# Designing a minibinder for an X8 domain-containing protein

The target is an X8 domain-containing protein from Mesangiospermae.

Target sequence: MMSPNFPRILLLALSFHALMLQKSEGQFEEWCIADEQTPDDELQRAMDWACGKGGADCSKIQMNQPCYMPNTIRDHASYAFNDYYQKFKHKGATCYFNAAALITDLDPSQHSCKFDYLP

Starting binder: NERIERLREQIREVKARLEEGYRERNPENYELLEIVNRAEDIAPEDRGEIELLQALKRALHRAERAAAQ

In silico complex, binder last:
């Protein structure tokens, strides 16, 4: 005969499992940045797409803006890729960019340049 | 570091296969590779290779961090 407390114990176990899954999902911040092996010309094409048709906000990588320095194609592409990815990742965006990008769990922000993470 | 160089080689190999597959499916667009970064635009044949690519890049990134300490 099943204990009268069996349904309560099972329900508590399922609730705990759901809480652990939810907590696990919220623990890994991640960013989409430029890959170190990708040549500058490929990064430039991907960044032009992200800033244009992709809909990333690239105003912050312009001269006298917070993310202009370091003034390299790689650092500018990283900002653009991440802005695109964070904004649209729940609407079908990926961090592929024809193999020009990678996902990192290290916050790439530096100096005045903040890289967003959007849950 | 031998592990880092091995990972870099594996990444180059996966990237080369993805590029070759794209060119085979799109011979008229060989010179103008379109940027692919939406899930709906990823060829079904490429999904497993892209997942492998991302896993290799995460492993490389972690290995590079460890070597820098």
């Amino acid at each position: 005969m099943m204990s009268p407390n069996f349904p309560r114990i099972l329900l508590l176990a399922l609730s705990f499992h759901a809480l652990m899954l939810q907590k696990s999902e919220g623990q890994f911040e991640e960013w989409c940045i430029a890959d170190e092996q990708t040549p500058d010309d490929e990064l430039q094409r991907a960044m032009d797409w992200a800033c244009g048709k992709g809909g990333a906000d690239c105003s912050k990588i312009q001269m006298n803006q917070p993310c202009y320095m370091p003034n390299t194609i790689r650092d500018h592409a990283s900002y653009a890729f991440n802005d695109y990815y964070q904004k649209f990742k729940h609407k079908g965006a990926t961090c592929y960019f024809n193999a020009a990008a990678l996902i990192t769990d290290l916050d790439p922000s530096q100096h005045s340049c903040k890289f967003d993470y959007l849950p | 570091n031998e592990r880092i160089e091995r990972l870099r080689e594996q990444i180059r190999e996966v990237k080369a296969r993805l590029e070759e597959g794209y060119r085979e499916r799109n011979p008229e667009n060989y010179e103008l590779l379109e940027i692919v970064n939406r899930a709906e635009d990823i060829a079904p044949e490429d999904r497993g290779e892209i997942e492998l690519l991302q896993a290799l890049k995460r492993a490389l990134h972690r290995a590079e961090r460890a070597a820098a300490q």

All structures, gains, losses and ties here are computed rather than measured.

## Serine in place of Arg8 and Ile11

What these binder substitutions are predicted to do to binding is weaken it sharply. In the starting design, our reference, Arg8 forms a salt bridge with target Glu36 and touches target Gln37, which Ile11 only grazes. The variant cannot be placed reliably, so its contacts are unknown.

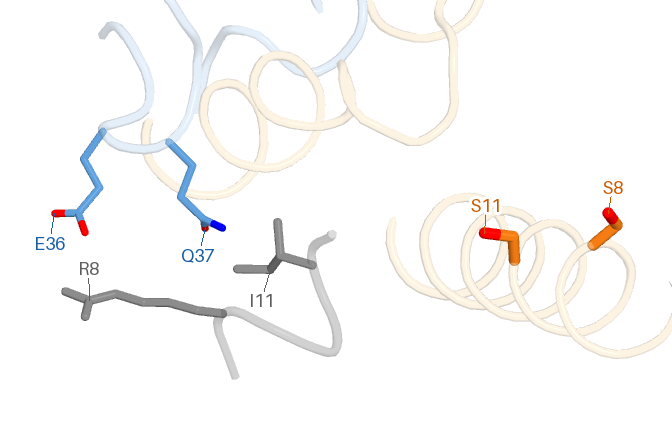
Serines 8 and 11, overlaid on the earlier pose near target Glu36 and Gln37, with old side chains gray, new ones orange and target residues blue. In every panel, a dashed line is a polar contact in that particular model; the description keeps to bonds found in a majority of the models.

## Glutamate in place of Arg8, proline in place of Ala39

I'd call this pair neutral for predicted binding, so the reference stays. Glu8 gives up the salt bridge. Pro39, lacking an amide hydrogen, trades a backbone hydrogen bond to target Gly92 for packing there and against Ala93. New hydrogen bonds from binder Asn37 may compensate.

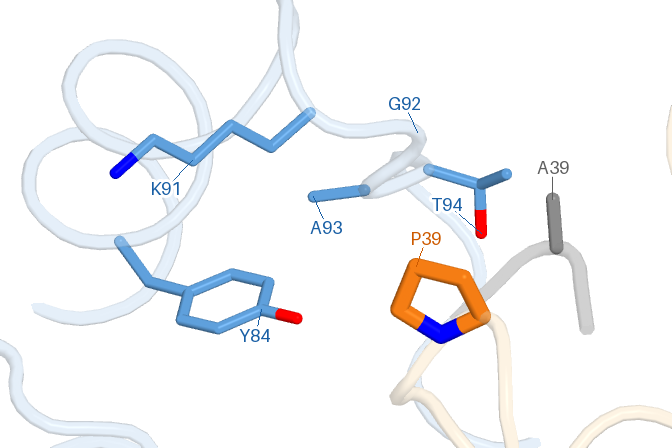
Proline in place of Ala39, near target Gly92 and Ala93.

## Threonine in place of Ala43, leucine in place of Lys57

Against the target, this form is predicted to perform far worse than the reference. Position 43 makes no lasting contact either way. Leu57 still meets target Leu102 but cannot make lysine's hydrogen bonds to the backbone of target Ala99 and Ala101. The binder repositions, losing its Arg8 contacts.

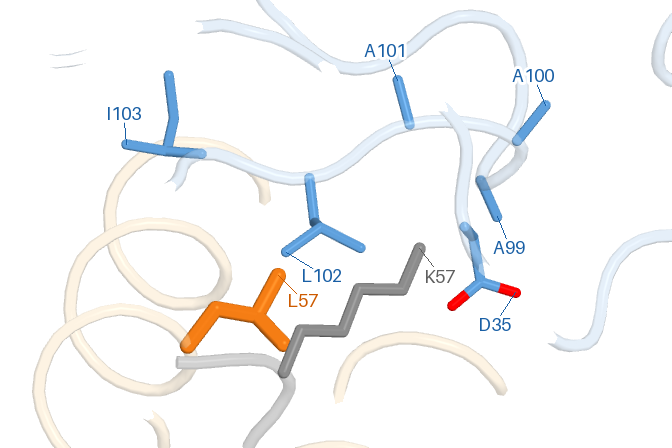
Leucine in place of Lys57, near target Asp35, Ala99, Ala101 and Leu102.

## Aspartate in place of Leu32, glutamine in place of Arg58

This variant shows improved predicted binding and becomes the reference. Loop position 32 stays clear of the target. On the second helix, Arg58 only brushed target Ile103, whereas Gln58 hydrogen-bonds to its backbone. An amide suits an exposed strand edge, though either substitution could be responsible.

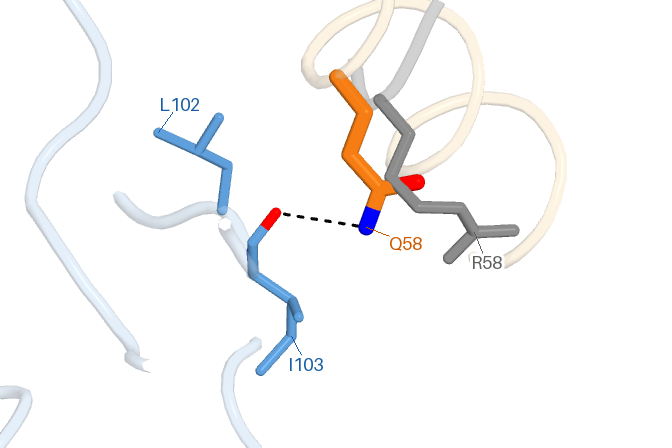
Glutamine in place of Arg58, beside target Leu102 and Ile103.

## Phenylalanine in place of Leu18, glutamate in place of Leu53

What this pair does to modelled binding is weaken it. Phe18 still rests against target Tyr96, and Glu53 against target Ala99. A charge beside alanine's methyl group is plausibly a poor match, and binder Lys57 also loses a salt bridge to target Asp35.

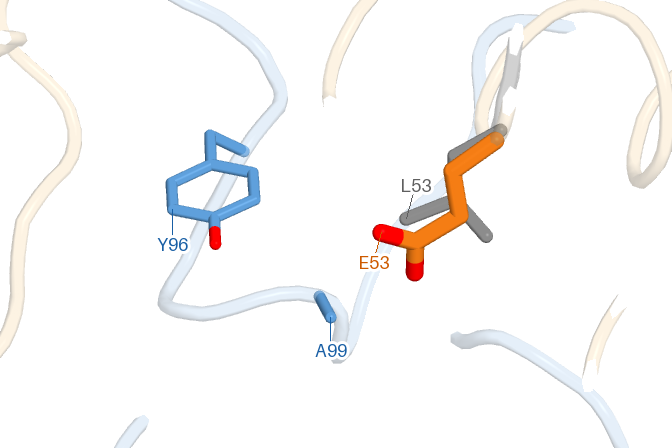
Glutamate in place of Leu53, near target Tyr96 and Ala99.

## Leucine in place of Lys15 and Glu34

I'd call these leucines a predicted loser for binding. Lys15 lay against target Ala99, which the shorter leucine scarcely reaches. Leu34 keeps the hydrogen bond to target Asn98, since it comes from the binder's backbone. Elsewhere, binder Leu18 slips off target Tyr96.

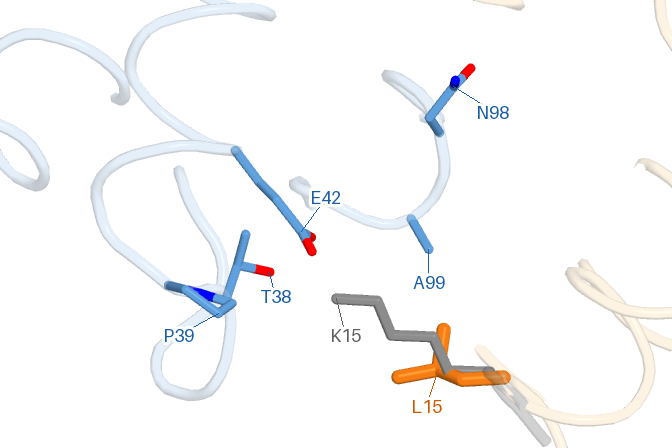
Leucine in place of Lys15, near target Thr38, Glu42 and Ala99.

## Glutamine in place of Leu18, leucine in place of Lys57

This form is expected to bind less well than the reference. Gln18 largely gives up leucine's nonpolar contact with target Tyr96. Leu57 touches target Asp35 and Ala99 but forfeits lysine's salt bridge and hydrogen bonds, with no new polar contact in return.

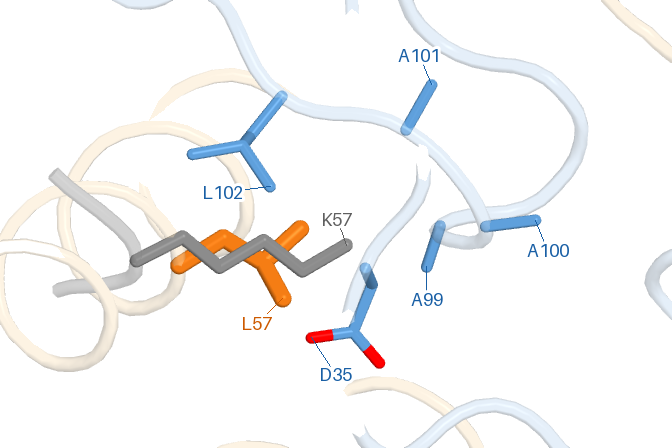
Leucine in place of Lys57, near target Asp35, Ala99 and Leu102.

## Glutamate in place of Leu18, aspartate in place of Asn37

The variant shows reduced predicted binding. Glu18 adds a hydrogen bond to target Tyr96, and Asp37 keeps most of asparagine's contacts among target Trp49, Tyr84, Thr94 and Phe97. The contacts explain little, but shielding new charges from water among aromatic rings may be costly.

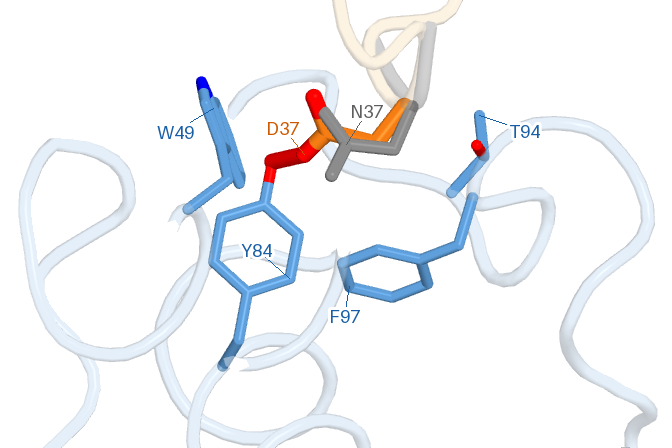
Aspartate in place of Asn37, among target Trp49, Tyr84, Thr94 and Phe97.

## Methionine in place of Ile35, leucine in place of Arg38

The predicted effect is to weaken binding. Met35 keeps isoleucine's contacts with target Ala46, Trp49 and Phe97 and adds Asn98, while position 38 remains peripheral. However, binder Val36 loses its backbone pairing with target Phe97 and Asn98, suggesting a less well seated loop.

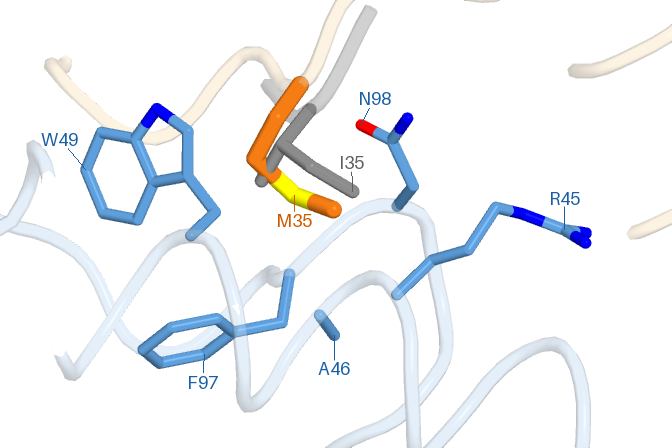
Methionine in place of Ile35, near target Ala46, Trp49, Phe97 and Asn98.

## Phenylalanine in place of Ile35, glutamine in place of Ile42

I'd expect this pair to be a loser for binding. Phe35 reaches target Arg45 and Asn98 but leaves Phe97, and Gln42 swaps packing against target Thr94 for a hydrogen bond. Binder Val36 again loses its backbone pairing, so extra reach at 35 may disturb its neighbor.

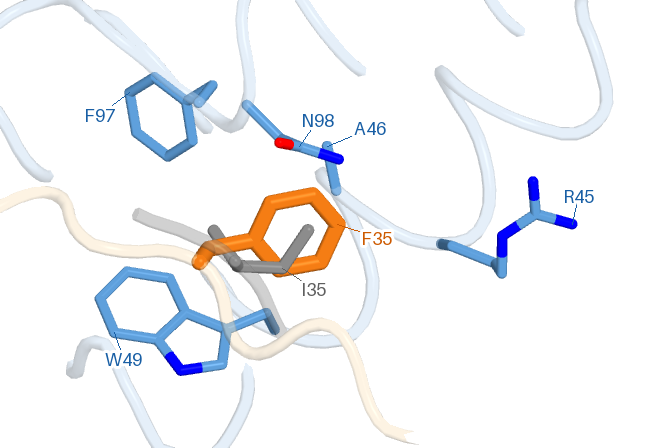
Phenylalanine in place of Ile35, near target Arg45, Trp49, Phe97 and Asn98.

## Histidine in place of Arg12, phenylalanine in place of Val36

In the model, this form performs worse than the reference. His12 drops a faint contact with target Gln37. Val36 lay against target Tyr96 and paired with the adjoining backbone, but Phe36 only skims that stretch, perhaps because its ring is too bulky.

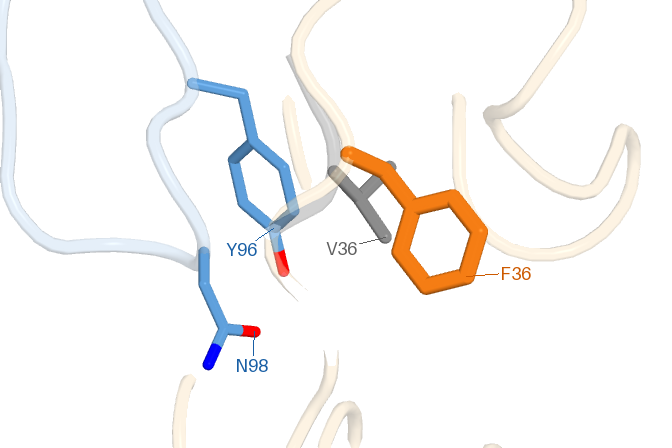
Phenylalanine in place of Val36, near target Tyr96 and Asn98.

## Leucine in place of Lys57, lysine in place of Glu64

This variant shows improved computed binding and becomes the reference. Glu64 sat near the like-charged target Glu36, and Lys64 turns that repulsion into a salt bridge. Leu57 sheds lysine's polar bonds but still nestles against target Asp35 and Leu102. Since Leu57 fared poorly with other partners, Lys64 is the likelier contributor, though it is not tested alone.

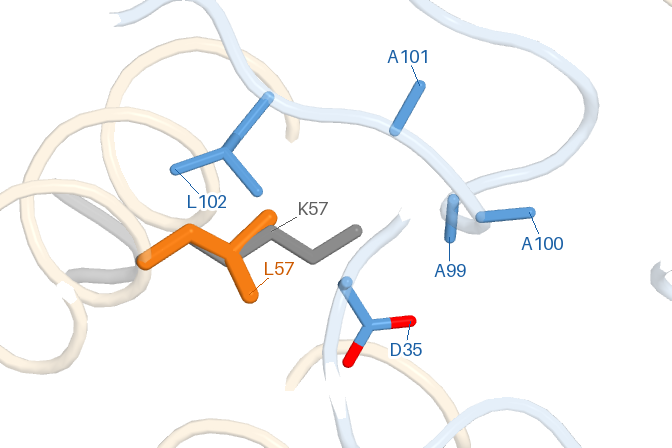
Leucine in place of Lys57, beside target Asp35 and Leu102.

## Tyrosine in place of Leu33, tryptophan in place of Asn37

Together, these are predicted to weaken binding greatly. Position 33 loses its backbone hydrogen bond to target Arg45. Trp37 abandons asparagine's bonds to target Tyr84 and Thr94 and lies toward Arg45 and Ala46 as the binder moves. The original niche probably cannot hold so large a ring.

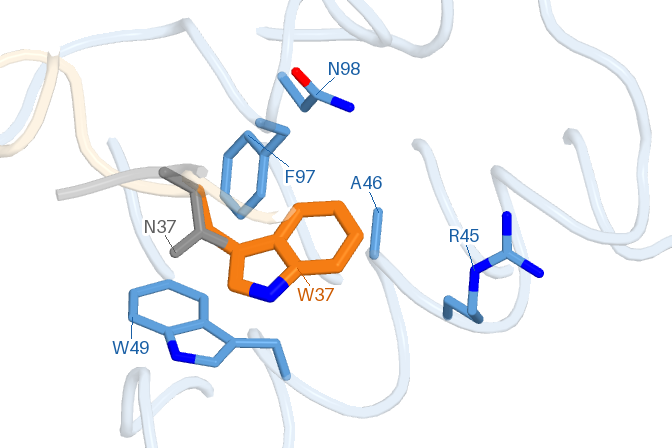
Tryptophan in place of Asn37, near target Arg45, Ala46 and Trp49, with the old binder overlaid on the new pose.

## Asparagine in place of Arg8, tyrosine in place of Gln54

I'd call this a heavy loser for predicted binding. The short, neutral Asn8 loses the salt bridge to target Glu36. Gln54 hydrogen-bonded to the backbone of target Ala101 and Ile103, whereas Tyr54 leans on target Cys95 instead. Both helices thus give up polar contacts.

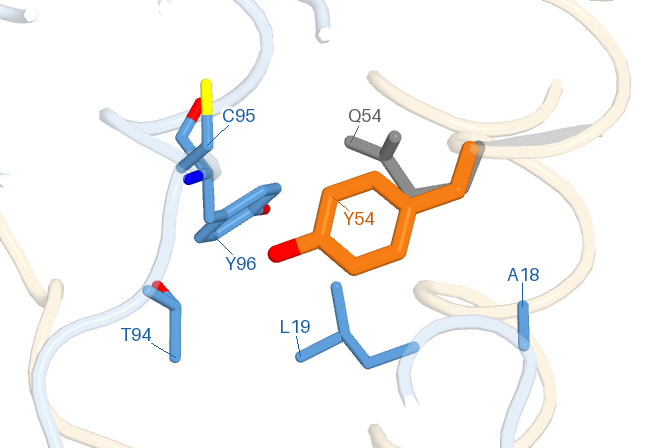
Tyrosine in place of Gln54, near target Cys95 and Tyr96, with the old binder overlaid on the new pose.

## Histidine in place of Ile35, phenylalanine in place of Arg38

This form is predicted to fall far below the reference. His35 leaves target Ala46 and Trp49. Phe38 takes over that patch, abandoning arginine's hydrogen bond to the backbone of target Lys91, and the binder settles differently. The patch seems to attract whichever nonpolar side chain is available.

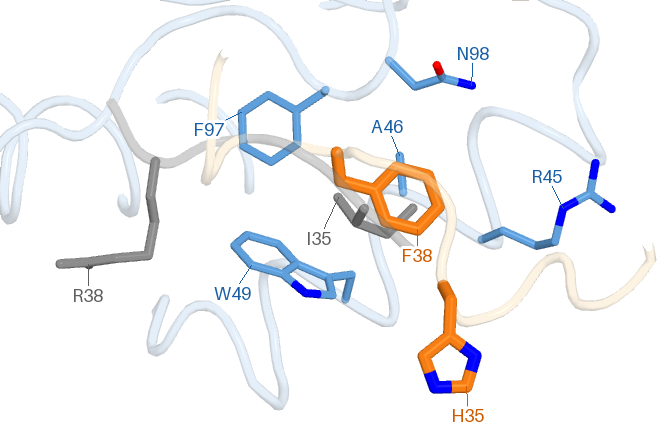
Phenylalanine in place of Arg38 and histidine in place of Ile35, near target Ala46 and Trp49, with the old binder overlaid on the new pose.

## Phenylalanine in place of Leu18, alanine in place of Leu33

The variant shows sharply reduced modelled binding. Phe18 now hardly meets target Tyr96, and Ala33 loses the backbone bond to target Arg45. Binder Lys15 also trades target Asp35 and Thr38 for Glu42. Both leucines may help position the surrounding structure.

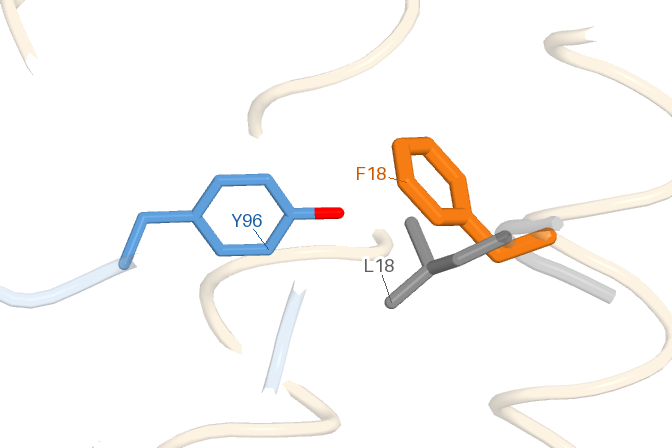
Phenylalanine in place of Leu18, beside target Tyr96.

## Arginine in place of Tyr22, aspartate in place of His61

What this pair is predicted to do is strengthen binding, making it the reference. Arg22 brushes target Asn98, where tyrosine made no lasting contact. Asp61 keeps histidine's contacts with target Leu102 and Thr104 but approaches the like-charged Asp105. Neither obviously explains the gain, though binder Glu34's new salt bridge to target Lys53 may contribute.

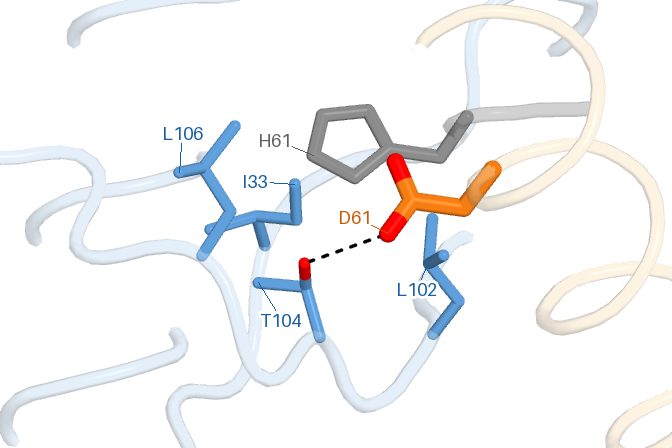
Aspartate in place of His61, near target Leu102, Thr104 and Leu106.

## Alanine in place of Leu18, aspartate in place of Glu34

I'd expect this pair to lose badly on binding. Ala18 drops the remaining light touch on target Tyr96. Asp34 keeps the polar bonds to target Trp49 and Lys53 but packs less against that lysine. These changes look modest, so binder Lys15's lost bonds to target Asp35, Thr38 and Ala99 may matter more.

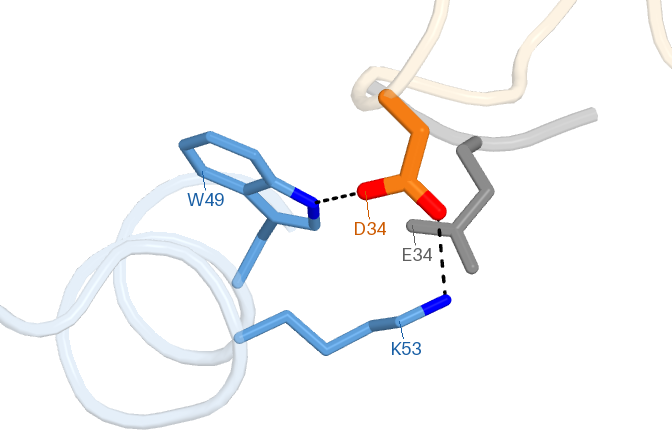
Aspartate in place of Glu34, near target Trp49 and Lys53, with the old binder overlaid on the new pose.

## Lysine in place of Arg8, glutamine in place of Ile35

Against the target, this form is computed to perform far worse than the reference. Lys8 keeps the positive charge but misses the salt bridge to target Glu36. Gln35 hydrogen-bonds to target Asn98 but leaves Arg45 and Phe97, putting a polar group on a largely nonpolar patch.

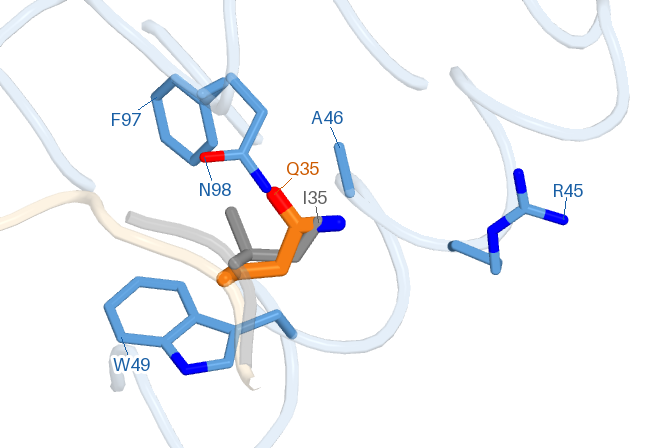
Glutamine in place of Ile35, near target Ala46, Trp49, Phe97 and Asn98.

## What this target wants from a binder

The best design carries Arg22, Asp32, Leu57, Gln58, Asp61 and Lys64, and is predicted to bind far better than the start, with a confidently modelled interface.

Final binder: NERIERLREQIREVKARLEEGRRERNPENYEDLEIVNRAEDIAPEDRGEIELLQALLQALDRAKRAAAQ

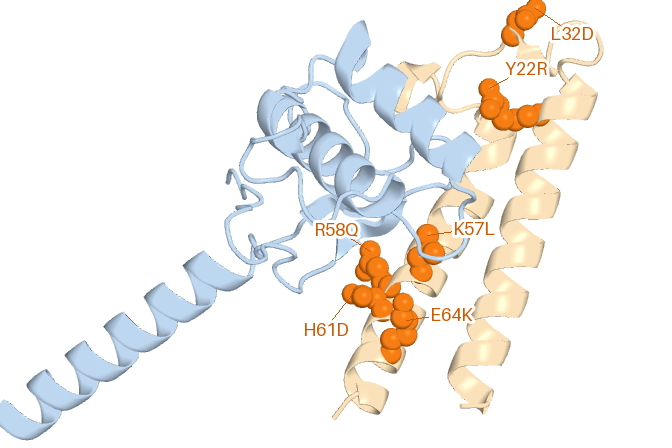
The final complex, with the target pale blue, the binder pale orange and side chains that differ from the start as orange spheres.

Because the substitutions come in pairs, each positional preference is an inference. In the binder's loop, the predictions favor compact nonpolar residues at 35 and 36: isoleucine against target Ala46, Trp49 and Phe97, and valine against Tyr96, with its backbone paired to the target's. They favor a small neutral amide at 37, bonding to target Tyr84 and Thr94, and glutamate at 34, facing target Lys53.

On the helices, the predictions favor positive charges at 8, 15 and 64, opposite target Asp35 and Glu36, although one variant lacking Arg8 holds level. Glutamines at 54 and 58 suit the target strand around Ile103, and position 61 hydrogen-bonds to target Thr104 as either histidine or aspartate. Leucines at 18, 33 and 53 appear worth keeping, while the value of Leu57 depends on the accompanying changes.

The predictions argue against aromatic rings across binder positions 35 to 38, polar residues at 35, and new negative charges beside the target's nonpolar surfaces. Added contacts rarely seem to pay when they cost the loop its backbone hydrogen bonds.